# Nanobody variants against the late competence development protein ComFB

Target, ComFB from Gammaproteobacteria, possibly a single domain of it: MSITDQIHNYYEHKVLEVLAEETADKGFSQDQLVDLACLALNNLPTRYYRHEVDIAFYMSAHEHEEINRRTRQAVKDAVSYLQSKV

Starting nanobody (VHH), 122 residues: QVQLVESGGGMVQPGGSLRLSCAASGFQFILGDMSWVRRAPGKGPEWVSTITALAGRTYYADSVKGRFTISRDNAKNTLYLQMNSLKPEDTALYYCARNKPGSHGPYDFDYWGQGTQVTVSS

Predicted structure:
């Protein structure tokens, strides 16, 4: 099992979750959804972990709220940027 | 409407191979983590494999590692499971499942297909 199979970035899952919500029924193509994910992730830090329990044990409610806030803002900014170019 | 429709099941001898397909519609497939789950006769559901949306990372239950391969084709909105070196204990109803958004585990699903039967017997 490779190193990349054993480490995860919490922001990747959060970006996908938020992106699904923010782009629902807006008609973005698959290529546009990939572009939006890249744009959002490139404006977020990383939060690596190995096991789900690591998040439950070491992430405070405040950190969790901040990750949610930063992720939603990054996704909204990405959507606004992409929409302004078309 | 989220729809997941599995196909490709059948009867096969031990050591044989099958390829399962799952046609997905009604959601942004490219954004979803997708899984295969199976239910053997008289048993509860058993997670088989997951493929993530962003990195295409694949995860397998120990019982199928090295024999099964999960893949996806985002252009066709289709999930696949290649099953090689099949054993009688692989006999089960195989479901395509979508992982709940925001879930970090391989066992939290919000939509399931109807399943396709795989039977491995001599």
């Amino acid at each position: 099992m490779s190193i990349t199979d054993q480490i995860h970035n919490y922001y990747e899952h959060k970006v996908l979750e938020v992106l699904a919500e923010e782009t629902a029924d807006k008609g973005f193509s698959q290529d546009q959804l990939v572009d939006l994910a890249c744009l959002a992730l490139n404006n977020l830090p990383t939060r690596y972990y190995r096991h789900e329990v690591d998040i439950a044990f070491y992430m405070s409610a405040h950190e969790h709220e901040e990750i949610n806030r930063r992720t939603r803002q990054a996704v909204k900014d990405a959507v606004s940027y992409l929409q302004s170019k078309v | 409407q989220v729809q997941l429709v599995e196909s490709g099941g059948g009867m096969v001898q031990p050591g044989g191979s099958l390829r399962l397909s799952c046609a997905a519609s009604g959601f942004q497939f490219i954004l979803g983590d997708m899984s295969w789950v199976r239910r053997a006769p008289g048993k509860g559901p058993e997670w088989v494999s997951t493929i993530t949306a962003l990195a295409g990372r694949t995860y397998y239950a120990d019982s199928v590692k090295g024999r099964f391969t999960i893949s996806r084709d985002n252009a066709k909105n289709t999930l696949y499971l290649q099953m090689n070196s099949l054993k009688p204990e692989d006999t089960a109803l195989y479901y395509c499942a979508r992982n709940k958004p925001g879930s970090h585990g391989p066992y939290d699903f919000d939509y399931w297909g109807q399943g396709t039967q795989v039977t491995v017997s001599s």

The site is mostly helical. The binder's CDR1 lies against target Leu19, Ala20, Thr23, Gln30 and Leu33, while framework Asn74 and Asn77 hydrogen-bond to that same Gln30. CDR2 meets target Ile7, Glu12 and Leu16, and CDR3 reaches target Tyr10, His13, Tyr49 and Glu52.

All structures and binding outcomes here are computed predictions, with nothing measured at the bench. Residues are numbered sequentially along each chain, not by an antibody scheme. Each variant is built on the running best, initially the starting design, and compared with it.

## L54I

With L54I, predicted affinity stays about where it was. In CDR2, Leu54 rests against target Glu12 and Leu16. Isoleucine, equally hydrophobic but branched nearer the backbone, keeps only Leu16, and binder Ile30 slips off target Leu33. These losses appear to cost little, but the change is not kept.

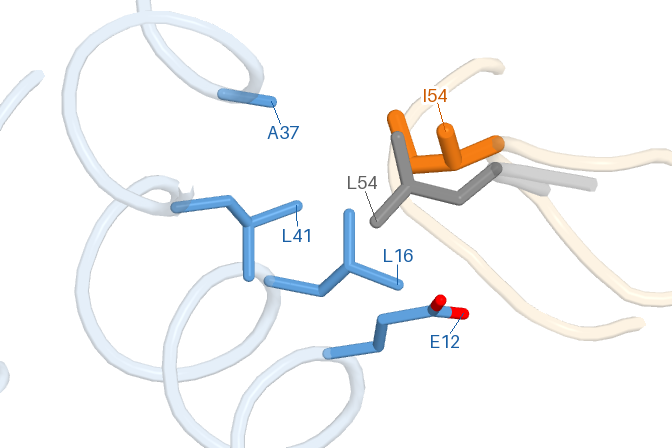
L54I beside target Glu12 and Leu16, with the old side chain in gray, the new one in orange and target residues in blue. Dashes in these pictures mark polar contacts in a single prediction; the discussion ignores those that don't recur across predictions.

## R57Y

On this prediction, R57Y would make binding weaker. Arg57 in CDR2 hydrogen-bonds to the backbone of Ile7 in a target loop, whereas the tyrosine variant cannot be placed reliably. A stiff aromatic side chain may be unable to reach that backbone as flexible arginine does. Arg57 stays.

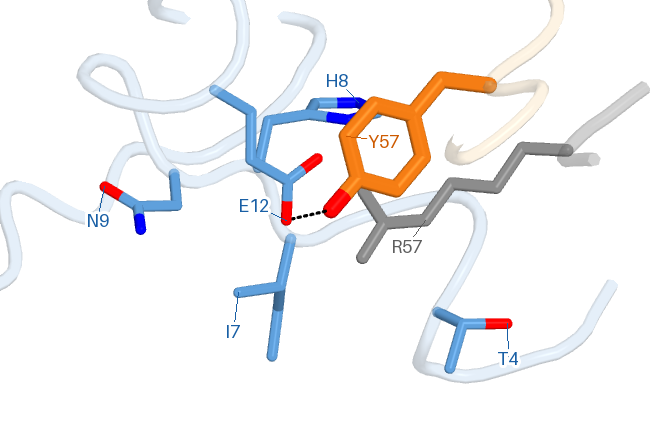
R57Y near target Thr4, Ile7, His8 and Glu12.

## P101R

No real effect on affinity is expected from P101R. Pro101 in CDR3 only grazes target Glu17, while arginine lies against both Glu17 and Ala20. Elsewhere, binder Ile30 loses target Leu33 and binder Arg57 loses its bond to target Ile7. Gains and losses plausibly cancel, and the proline remains.

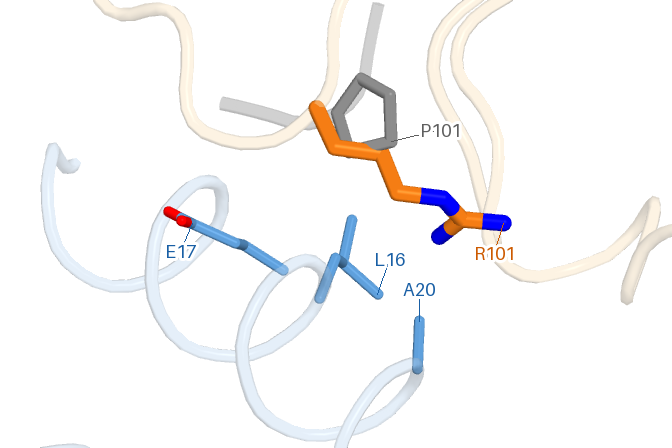
P101R with target Leu16, Glu17 and Ala20.

## D33R and L54Y

After D33R and L54Y, modelled binding moves downward relative to the running best. Asp33 in CDR1 has only a glancing contact with target His13, and binder Leu54 sits on target Glu12 and Leu16. Both replacements are larger and may crowd this helix, but the pose is too uncertain to show it, and neither change can be singled out. Both are dropped.

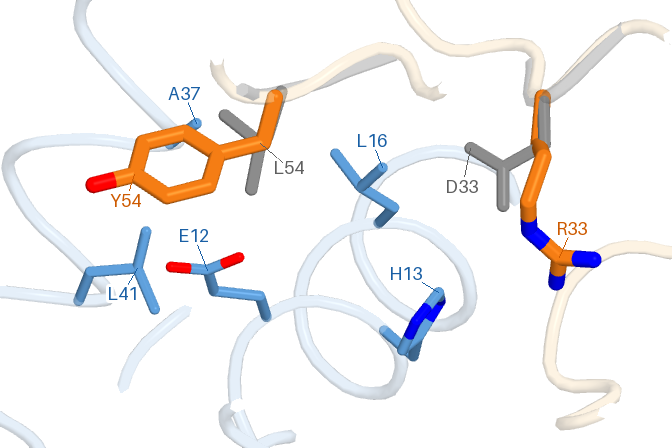
L54Y and D33R laid onto the earlier design's pose, near target Glu12, His13 and Leu16.

## S103M

Introducing S103M brings no clear shift in predicted binding. Ser103 in CDR3 brushes target His13, while the long, nonpolar methionine spreads across target Tyr10, His13, Tyr49, Glu52 and Ile55. Its binder neighbour His104, however, gives up Tyr10 and His13. The two side chains seem to compete for one surface, and the change is not carried forward.

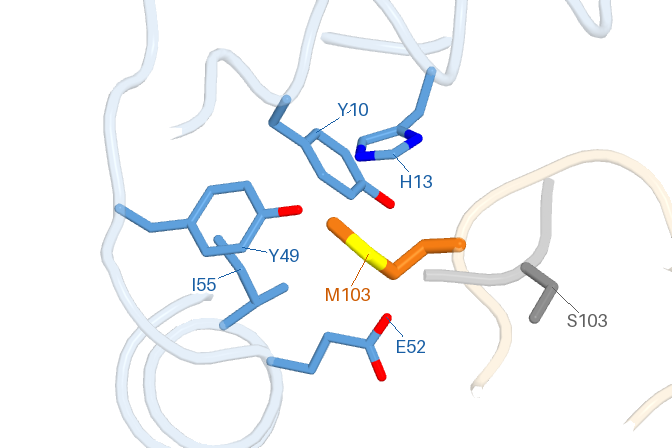
S103M among target Tyr10, His13, Tyr49, Glu52 and Ile55.

## Q28V and H104Y

The computed result for Q28V with H104Y is a large decrease in binding. Gln28 in CDR1 hydrogen-bonds to target Thr23 and leans on Leu33. Binder His104 contacts target Tyr10, His13 and Glu52 and hydrogen-bonds to Tyr49. No dependable pose emerges for the variant. Valine cannot form a side-chain hydrogen bond and tyrosine may be too bulky, so either could be responsible. Neither is kept.

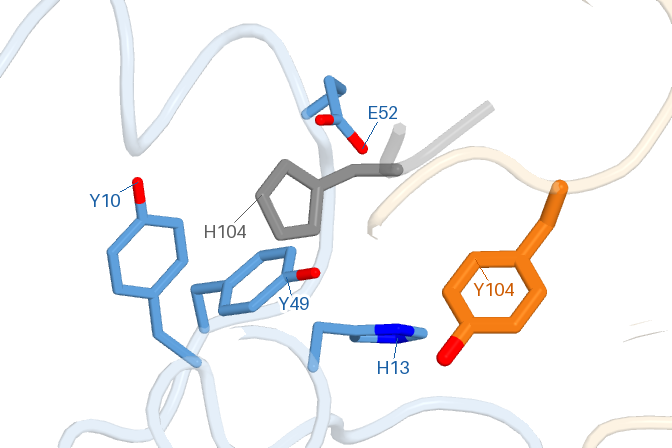
H104Y superimposed on the earlier design's pose, with target Tyr10, His13, Tyr49 and Glu52.

## L31R and G105H

With L31R and G105H, predicted affinity falls. Leu31 in CDR1 occupies a hydrophobic patch made of target Leu19, Ala20 and Leu33, while Gly105 in CDR3 has no lasting contact. Burying a charge in that patch is a likely cost, although the variant's placement is uncertain and the histidine may contribute. The running best stands.

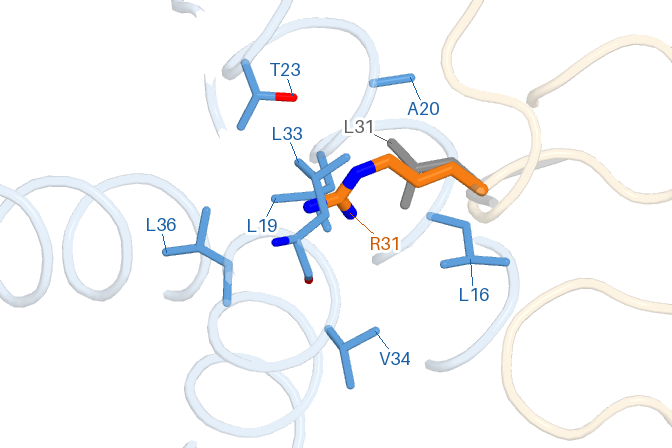
L31R laid onto the earlier design's pose, facing target Leu19, Ala20 and Leu33.

## I30N and L31Y

On this prediction, I30N with L31Y would make binding much weaker. Ile30 in CDR1 rests on target Gln30 and Leu33, next to binder Leu31 on its hydrophobic patch. The variant has no trustworthy pose. One aliphatic side chain becomes polar and the other a large aromatic, and either might spoil the close nonpolar fit. Both changes are discarded.

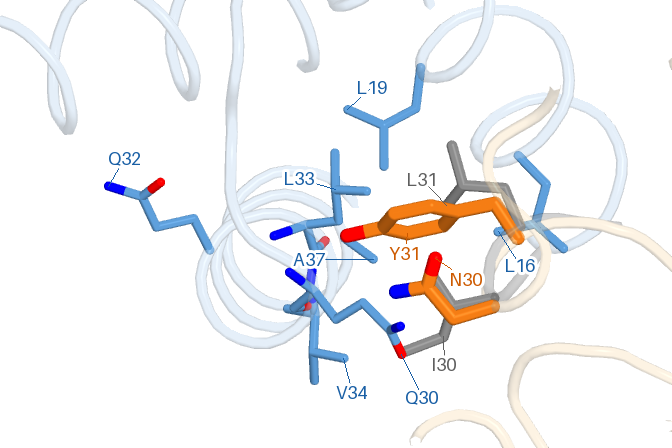
L31Y and I30N overlaid on the earlier design's pose, with target Leu19, Gln30 and Leu33.

## R57Q and G102N

The expected effect of R57Q with G102N on affinity is detrimental. Binder Arg57 reaches the backbone of target Ile7, and Gly102 in CDR3 just skims target Glu17. The new contacts cannot be read with confidence. Glutamine is shorter than arginine and uncharged, while asparagine may restrict a loop that relies on glycine. The pair is not kept.

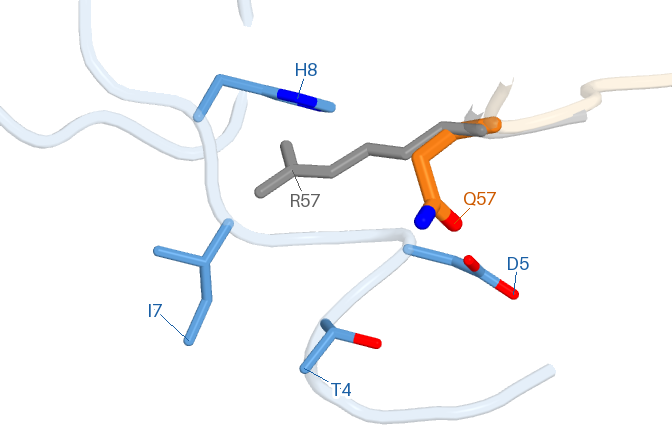
R57Q near target Thr4, Asp5, Ile7 and His8.

## R57K and G105K

After R57K and G105K, modelled binding moves upward. Binder Lys57 keeps the positive charge and hydrogen-bonds to the target backbone at Thr4 instead of Ile7. Binder Lys105 lightly touches target Glu52, where glycine had no stable partner, and binder His104 loses target His13. A better-placed hydrogen bond or a charge near the glutamate could explain the gain, but the two are not separated here. This variant becomes the running best.

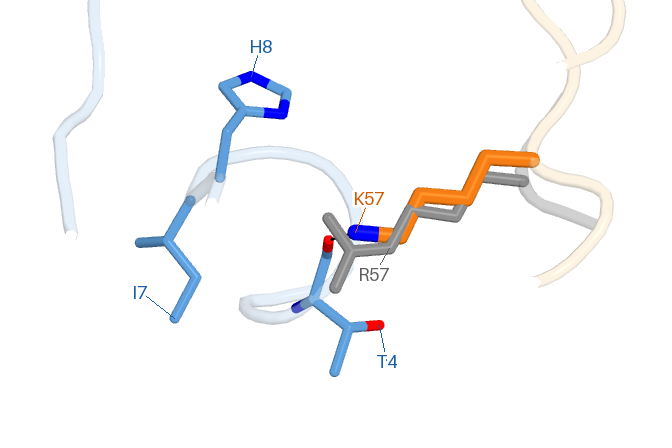
R57K beside target Thr4, Ile7 and His8.

## D33Y and K105M

Introducing D33Y and K105M brings a decline in predicted binding. Binder Asp33 has no persistent contact in the running best, whereas tyrosine covers target His13 and Leu16. Binder Ala53 also picks up target Leu16, and binder Tyr59 target Asp5.

In exchange, Met105 loses the lysine's faint contact with target Glu52, binder Leu31 leaves target Leu33, and binder Pro101 leaves target Glu17. The added packing may come at the expense of more useful contacts. Neither change is kept.

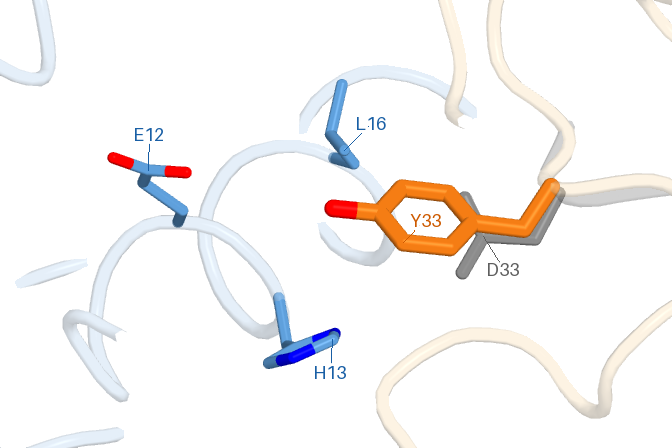
D33Y with target Glu12, His13 and Leu16.

## L31H and P106G

The computed result for L31H with P106G is a steep decrease in binding. Binder Leu31 sits on target Leu19, Ala20 and Leu33, and Pro106 in CDR3 hardly reaches target Glu52. The variant settles into no convincing pose. A polar ring probably suits the hydrophobic patch poorly, and glycine may loosen CDR3. Both changes are dropped.

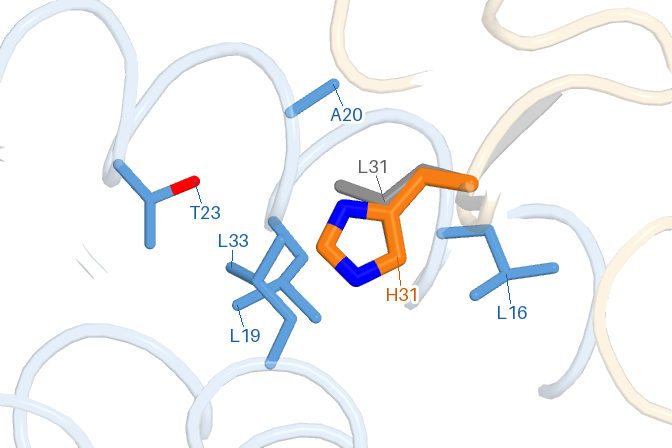
L31H laid onto the earlier design's pose, near target Leu19, Ala20 and Leu33.

## I30R

With I30R, predicted affinity falls sharply. In the running best, binder Ile30 contacts only target Gln30, and the arginine variant cannot be positioned reliably. That modest contact does not explain so large a loss. The position may need a compact, nonpolar side chain to seat CDR1. Ile30 stays.

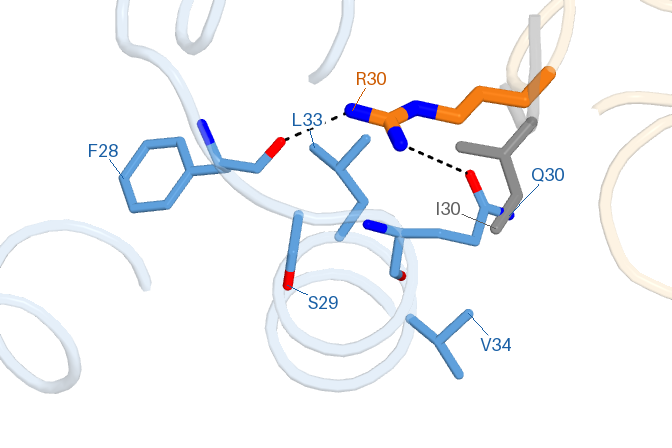
I30R beside target Gln30, Leu33 and Val34.

## H104P

On this prediction, H104P would make binding much stronger. Binder His104 lies against target Tyr10 and Glu52, and proline keeps both while also packing against target Tyr49. Its small, nonpolar ring suits aromatic surfaces, and its restricted backbone may hold CDR3 in a shape ready to bind. As the only change, it earns the credit and joins the running best.

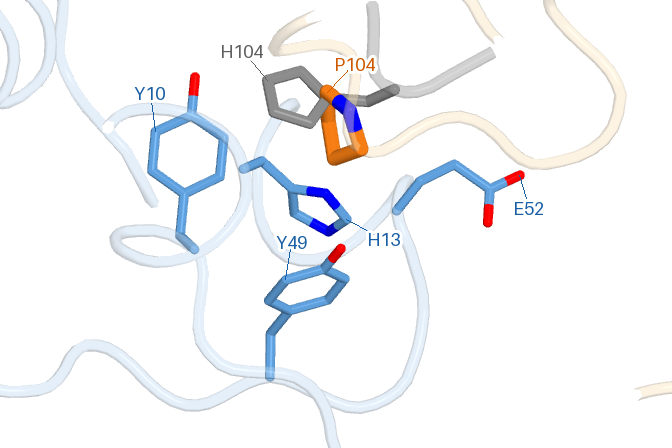
H104P among target Tyr10, His13, Tyr49 and Glu52.

## G102I

The expected effect of G102I on affinity is strongly detrimental. Binder Gly102 now passes close to target Tyr10, His13, Lys14 and Glu17, touching each only lightly. With isoleucine, the pose is unresolved. There may be no room for a branched side chain, or the loop may need backbone angles that favor glycine. Gly102 is retained.

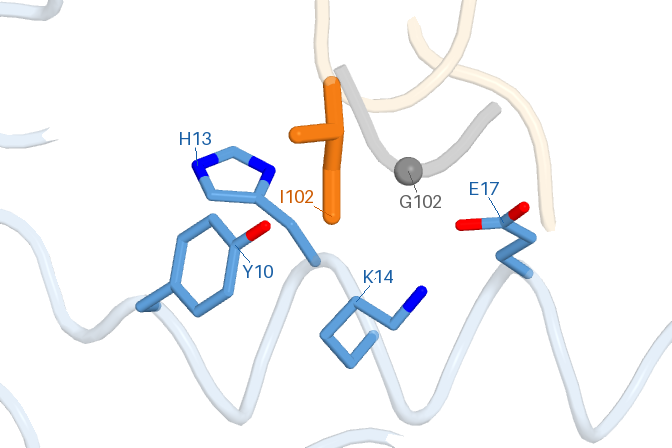
G102I with target Tyr10, His13, Lys14 and Glu17.

## Q28H and K57R

After Q28H and K57R, modelled binding moves downward. Binder His28 stays against target Leu33 but lacks glutamine's hydrogen bond to target Thr23. Binder Arg57 forms a salt bridge with target Glu12 in place of lysine's bond to the backbone of target Thr4. The salt bridge apparently fails to offset the lost bonds, though which loss matters more is unclear. Gln28 and Lys57 stay.

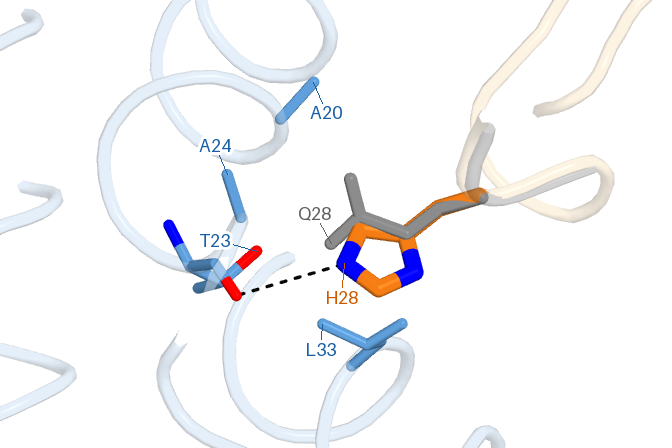
Q28H near target Ala20, Thr23, Ala24 and Leu33.

## G32Y and K105S

Introducing G32Y and K105S brings an improvement in predicted binding. Gly32 in CDR1 has no regular partner, whereas tyrosine reaches target Ala20, on the patch that binder Leu31 uses. Binder Ser105 grazes target Glu52 as lysine did, and binder Pro104 gains target Ile55. Wider nonpolar contact in both loops may explain the gain, though neither change is tested alone. Both are carried forward.

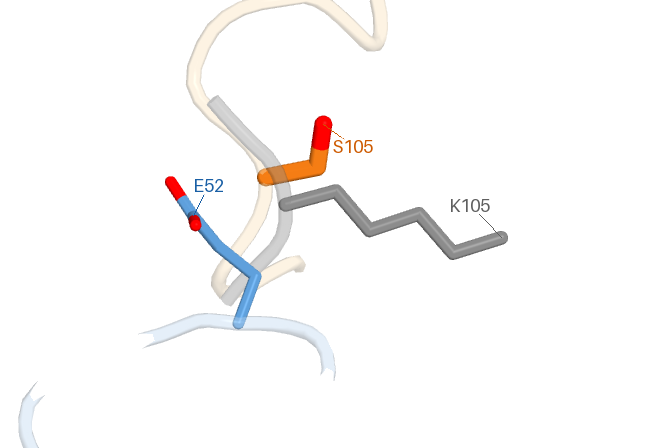
K105S beside target Glu52.

## The overall best: G32Y, R57K, H104P and G105S

This last variant is the best overall, predicted to bind far better than the starting design and with a confidently modelled interface.

Final sequence: QVQLVESGGGMVQPGGSLRLSCAASGFQFILYDMSWVRRAPGKGPEWVSTITALAGKTYYADSVKGRFTISRDNAKNTLYLQMNSLKPEDTALYYCARNKPGSPSPYDFDYWGQGTQVTVSS

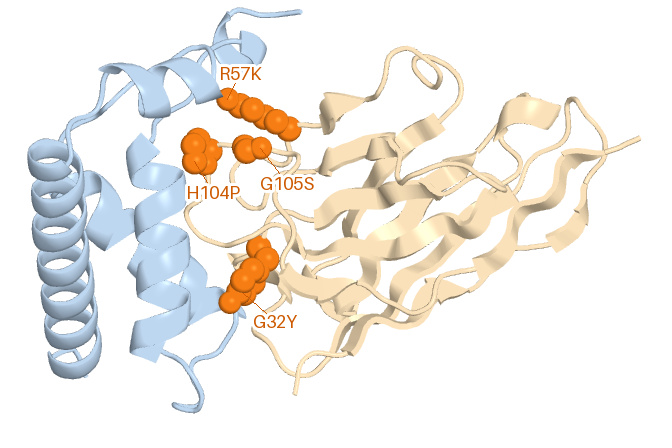
The whole final complex, with the target in pale blue, the binder in pale orange and side chains that differ from the start as orange spheres.

## What ComFB wants from a binder

In CDR1, the predictions favor aliphatic side chains at binder positions 30 and 31, with isoleucine against target Gln30 and leucine on target Leu19, Ala20 and Leu33. Every variant with a charged, polar or aromatic replacement there fares worse, though only I30R is tested alone. The best design flanks them with Gln28, hydrogen-bonded to target Thr23, and Tyr32, resting on target Ala20.

In CDR2, they favor leucine or isoleucine at position 54 against target Leu16, and a flexible, positively charged donor at 57 that reaches the target backbone. Binder Tyr59 on target His8 and the backbone hydrogen bond from framework Asn74 to target Gln30 add supporting contacts.

In CDR3, the clearest predicted preferences are proline at 104, against target Tyr10, Tyr49, Glu52 and Ile55, and glycine at 102, beside Pro101 on target Glu17. Binder position 105 does not appear to need a charge.

The predictions argue against charge on the CDR1 hydrophobic pair, bulk at binder position 102, and large side chains that win contacts while other residues lose theirs.